A tyrosine on a loop of the target lay at the centre of the modelled binding site, with a proline a little further along the chain and acidic side chains nearby. The target was a C-type lysozyme inhibitor domain-containing protein from Sphingomonadales, and the binder was a 64-residue minibinder. Every effect reported here, like every structure, came from prediction rather than measurement.

The target sequence was: MRRALSATALLLLAACGQKTPEAPKTETPAAPPSLAKASRTVAYACEKDLPITAIYGTNAEGKPDVALIIRGDDFRLTPTDATPGTRFTTEYGLEPGYGLAWWEQPDGTVLLQQSLFKQINDPAAAETLRTCKEKTEPDGAAKK

The starting binder sequence was: NRALRILRAKYPSPDSQQPIGMLERMRRKGYGKEEILRKISGMSEENRKEFERIVTEYFALEAQ

Helix 2 of the binder supplied much of the interface. Its Q18, P19 and M22 lay against the target's tyrosine, Y92, as did M43 from a binder loop and N47 and F51 from helix 4. The binder's Q18, R25 and R28 met the target strand running from D73 to R76, while its M26, K29, Y31 and K39 gathered around target P96. Each mutant was built on the best design so far, termed the template, and compared with it.

The Y31→L mutant's predicted affinity rose far above that of the starting design. In this binder loop, tyrosine and leucine both rested against target P96, and elsewhere the binder's F51 eased away from target Y92. The contacts alone did not explain so large a gain, although a smaller aliphatic side chain may have fitted the proline ring better than a phenol did. This mutant became the template.

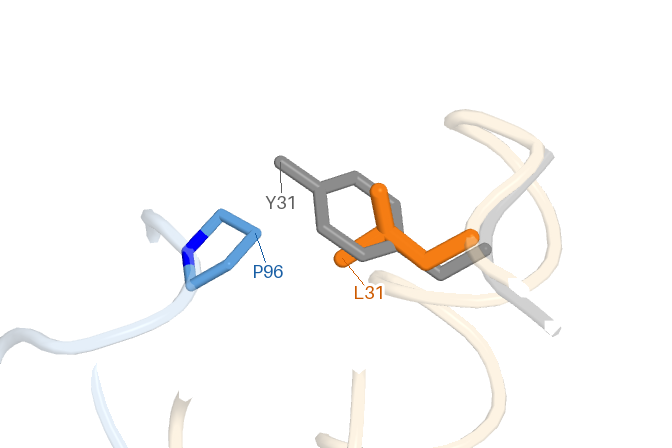
Y31→L beside target P96, with the old side chain in gray, the new one in orange and the target in blue. Dashes in these pictures mark polar contacts in a single prediction; a bond that most other predictions lack is treated as absent in the text.

Following M22→Q, the modelled complex was about equally stable. The methionine in helix 2 had touched target Y92 and F117, whereas glutamine kept Y92, left F117 and hydrogen-bonded to the backbone of target G93. Meanwhile, binder R25 lost its own bond to G93, Q18 left target F75, and F51 returned to Y92. These gains and losses plausibly cancelled, and methionine was retained.

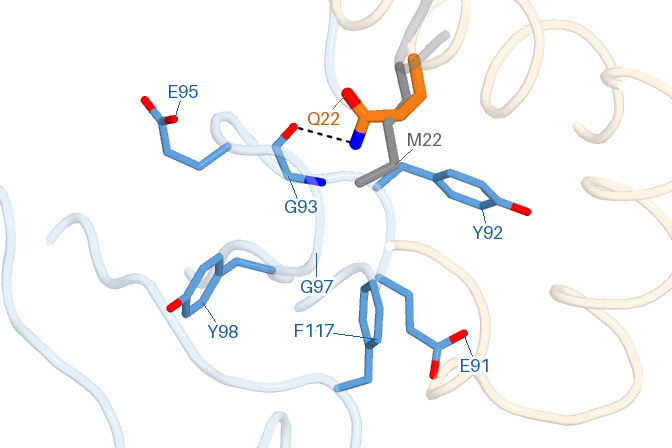
M22→Q with nearby target residues, including Y92, G93 and F117.

For R28→K, the predicted binding outlook was negative. Arginine had reached from helix 2 to form a salt bridge with target D73, but lysine found no lasting partner, and renewed contact between binder F51 and target Y92 did not compensate. Since the charge was conserved, the bridge probably depended on arginine's greater reach or its broad guanidinium group. The mutation was not kept.

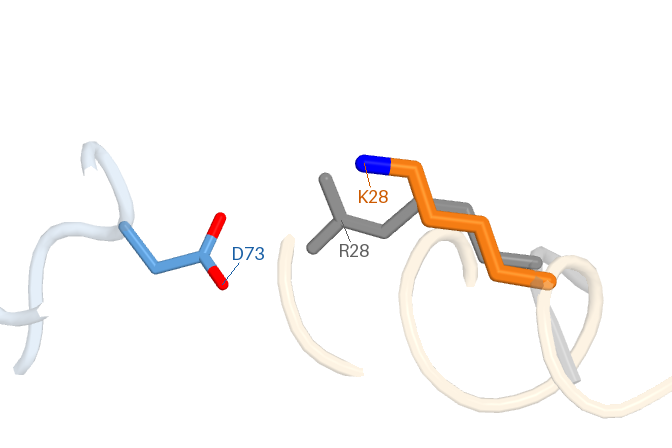
R28→K shown with target D73.

Computationally, the binder carrying F51→M bound more favorably than the template. Phenylalanine at this helix 4 position had only grazed target Y92 since the introduction of L31, whereas methionine settled against it. A flexible thioether side chain could presumably adapt to the tyrosine where a rigid ring could not. M51 was carried forward with L31 as the new template.

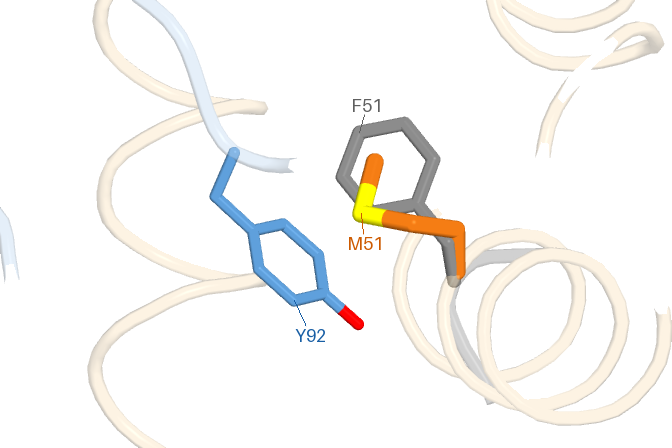
F51→M next to target Y92.

With G42→I, the binder was expected to bind far less tightly. The loop glycine had sat just within reach of target F117 and K118, while isoleucine met P96 and G97 in a shifted pose. Binder M22, I40 and M43 also came onto P96, but K29 lost that contact, M22 left F117, and Q18 left target F75. The branched side chain apparently could not be housed without disturbing the wider interface, and glycine stayed.

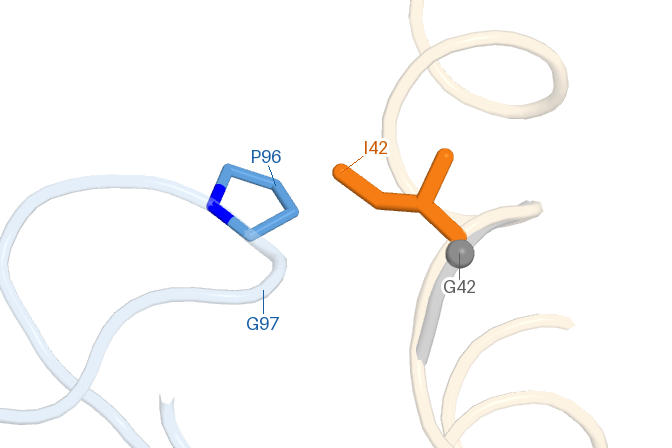
G42→I with target P96 and G97, the old binder laid onto the new pose.

The P19→R mutant's predicted affinity stayed roughly level with the template's. Like the proline it replaced in helix 2, arginine lay against target Y92, and it added a hydrogen bond to that residue. Binder Q18, however, lost contact with target F75. That loss, or the cost of ordering a long side chain, may have offset the new bond, and the template was unchanged.

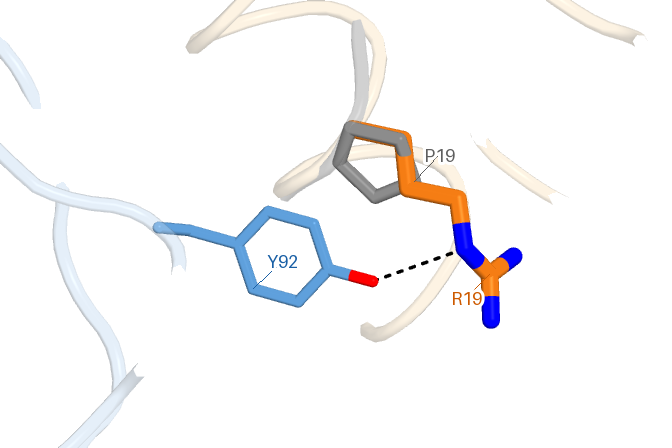
P19→R at target Y92, with the old binder superimposed on the new pose.

After I40→V, the computed stability of the complex was much the same. Both residues at this helix 3 position made only glancing contact with target F117. Shortening the side chain by a carbon therefore seemed to remove little that the interface used, and isoleucine remained.

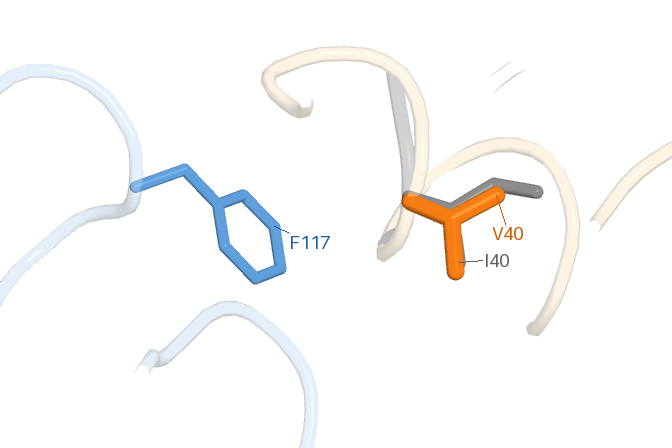
I40→V near target F117.

The predicted effect of K39→V on binding was neutral. Lysine in helix 3 had leaned on target P96, and valine preserved that contact while also reaching F117. The positive charge thus appeared dispensable, but the added nonpolar contact brought no evident benefit. The template kept its lysine.

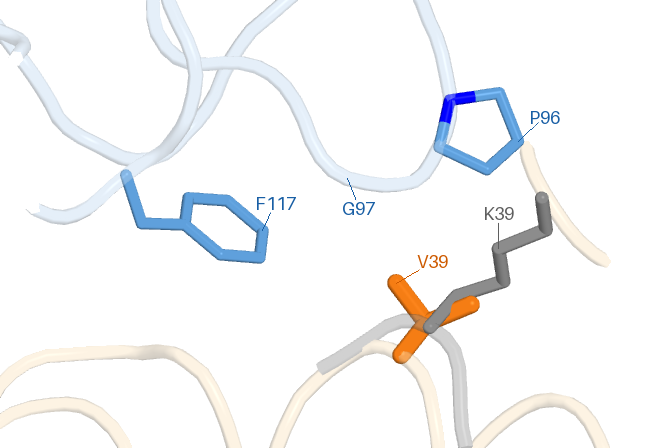
K39→V with target P96, G97 and F117.

In the calculations, the binder carrying L31→I bound comparably to the template. Either isomer sat against target P96 from the binder loop. Taken with the earlier replacement of tyrosine, this suggested that the position suited a medium-sized aliphatic side chain, with little regard to where it branched. Leucine was retained.

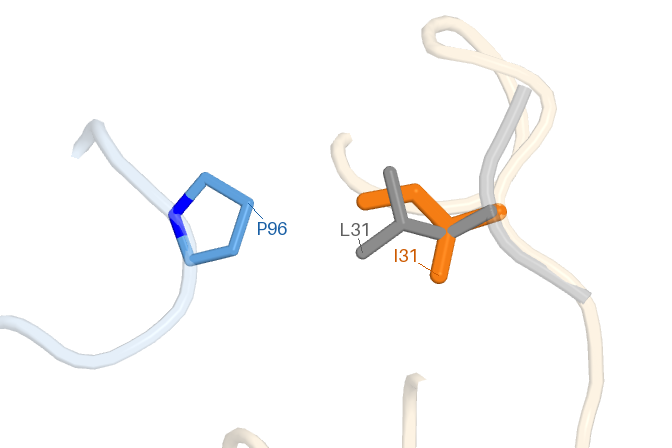
L31→I alongside target P96.

With G42→H, binding was predicted to be much weaker. Glycine had lain at the margin of target F117 and K118, but the histidine mutant could not be placed reliably on the target, so its contacts could not be interpreted. Together with the isoleucine result, this implied that the loop either lacked room for a bulky side chain or needed a backbone conformation that favored glycine. The mutation was discarded.

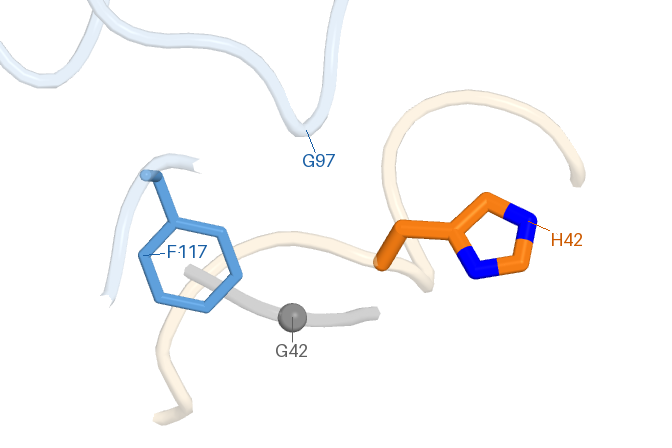
G42→H shown with target G97 and F117.

The computed affinity of the S44→N mutant remained close to the template's. The loop serine had hydrogen-bonded to target E91 through both its backbone and its side chain. Asparagine kept the backbone bond and simply rested against the glutamate, which suggested that the hydroxyl was replaceable. Serine stayed in the template.

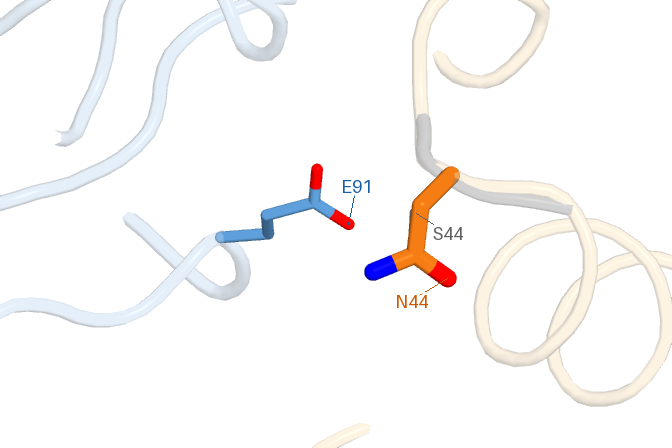
S44→N beside target E91.

Following K29→R, the complex was predicted to be about as stable as before. From helix 2, each residue formed a salt bridge with target E95 and lay along P96. A positive tip on a long aliphatic stem seemed sufficient here, in contrast to binder position 28, where the two basic residues had not been interchangeable. Lysine was kept.

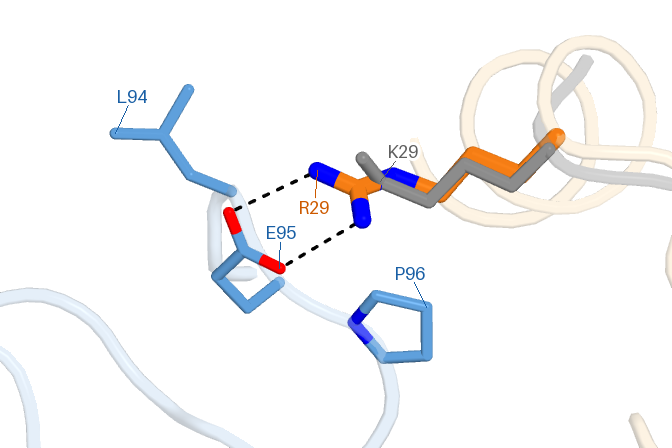
K29→R with target L94, E95 and P96.

For M43→K, the computed outlook for binding was unfavorable. Lysine kept the loop methionine's contacts with target E91, Y92 and F117 and added a hydrogen bond to the E91 backbone, but binder N47 lost a hydrogen bond that it made to Y92 in the template. That loss, and perhaps the cost of partly burying a charge beside aromatic rings, may have outweighed the new bond. Methionine was retained.

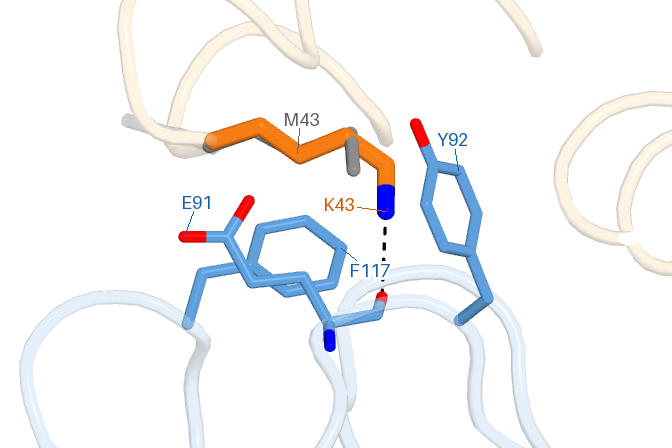
M43→K among target E91, Y92 and F117.

As modelled, the binder carrying K39→R bound about as well as the template. Arginine touched target P96 just as lysine had and gained no other partner. With lysine, valine and arginine all faring alike, this helix 3 position appeared to need little beyond some aliphatic surface near the proline. The template was left as it was.

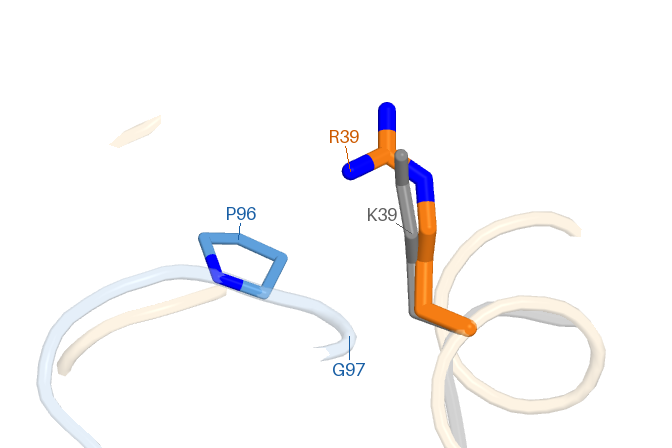
K39→R near target P96 and G97.

With R28→L, the binder was expected to hold the target less tightly. Leucine gave up the salt bridge to target D73 and made no persistent contact in its place. Binder R25 took up a bridge to D73 and binder E50 gained a hydrogen bond to target Y92, yet the deficit remained. Like the lysine mutant, this pointed to a specific role for arginine at position 28, and it was retained.

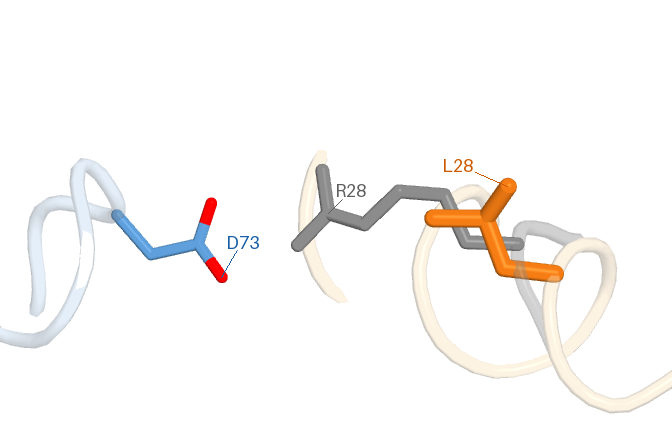
R28→L in relation to target D73.

The R25→S mutant's predicted affinity sank far below the template's. Arginine had extended from helix 2 across target D73 and F75 and hydrogen-bonded to the backbone of G93, engaging strand and loop together. Serine, presumably too short to reach either, held no stable contact. In addition, binder Q18 lost F75 and N47 lost its hydrogen bond to target Y92. The mutation was not carried forward.

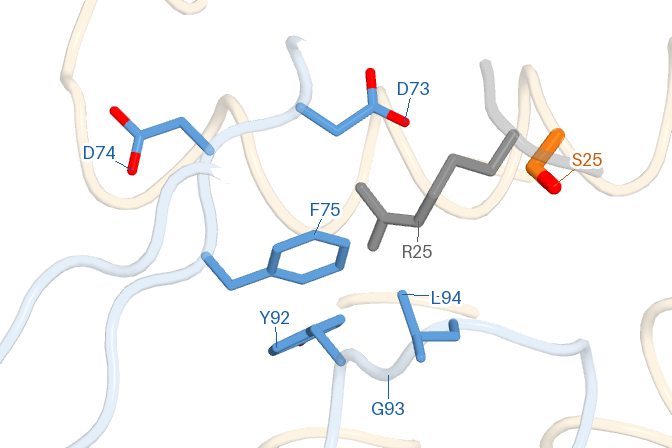
R25→S with the target segments D73 to F75 and Y92 to L94.

Following R25→G, the modelled complex was far less stable. Glycine likewise forfeited the contacts with target D73, F75 and G93, and a new hydrogen bond from binder E50 to target Y92 did not make up for them. Glycine may also have loosened the helix, but the similar result with serine suggested that losing the arginine side chain was the main cause. Arginine remained.

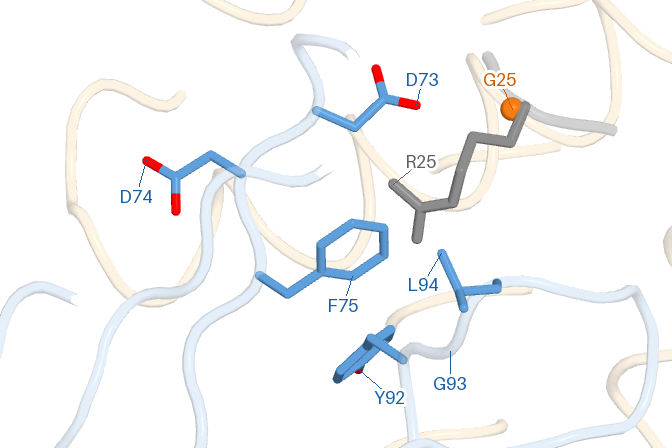
R25→G with surrounding target residues, including D73, F75 and G93.

The best design overall carried Y31→L and F51→M. It was predicted to bind far better than the starting design, and its interface was modelled with confidence.

Its sequence was: NRALRILRAKYPSPDSQQPIGMLERMRRKGLGKEEILRKISGMSEENRKEMERIVTEYFALEAQ

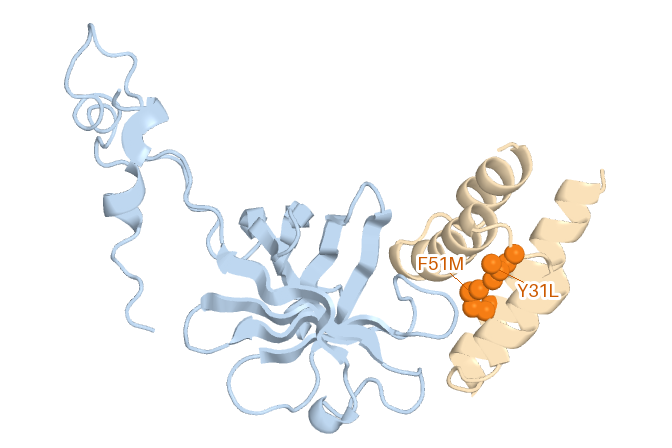
The whole final complex, with the target in pale blue, the binder in pale orange and the side chains from Y31→L and F51→M as orange spheres.

Taken together, the predictions favored a binder that brought aliphatic or flexible nonpolar side chains to the target's rings: leucine or isoleucine at binder position 31 against P96, methionine at 51 against Y92, and methionine at 43 against Y92 and F117. They also favored arginine at 25, spanning the target strand and the G93 backbone, and arginine at 28, paired with D73. Either lysine or arginine served at 29 opposite target E95, while binder positions 19, 22, 39, 40 and 44 tolerated the substitutions tried, with no benefit even where a contact was added. The predictions argued against aromatic residues of the starting kind at 31 and 51, a small residue at 25, lysine or leucine at 28, a positive charge at 43, and bulk in place of the glycine at 42.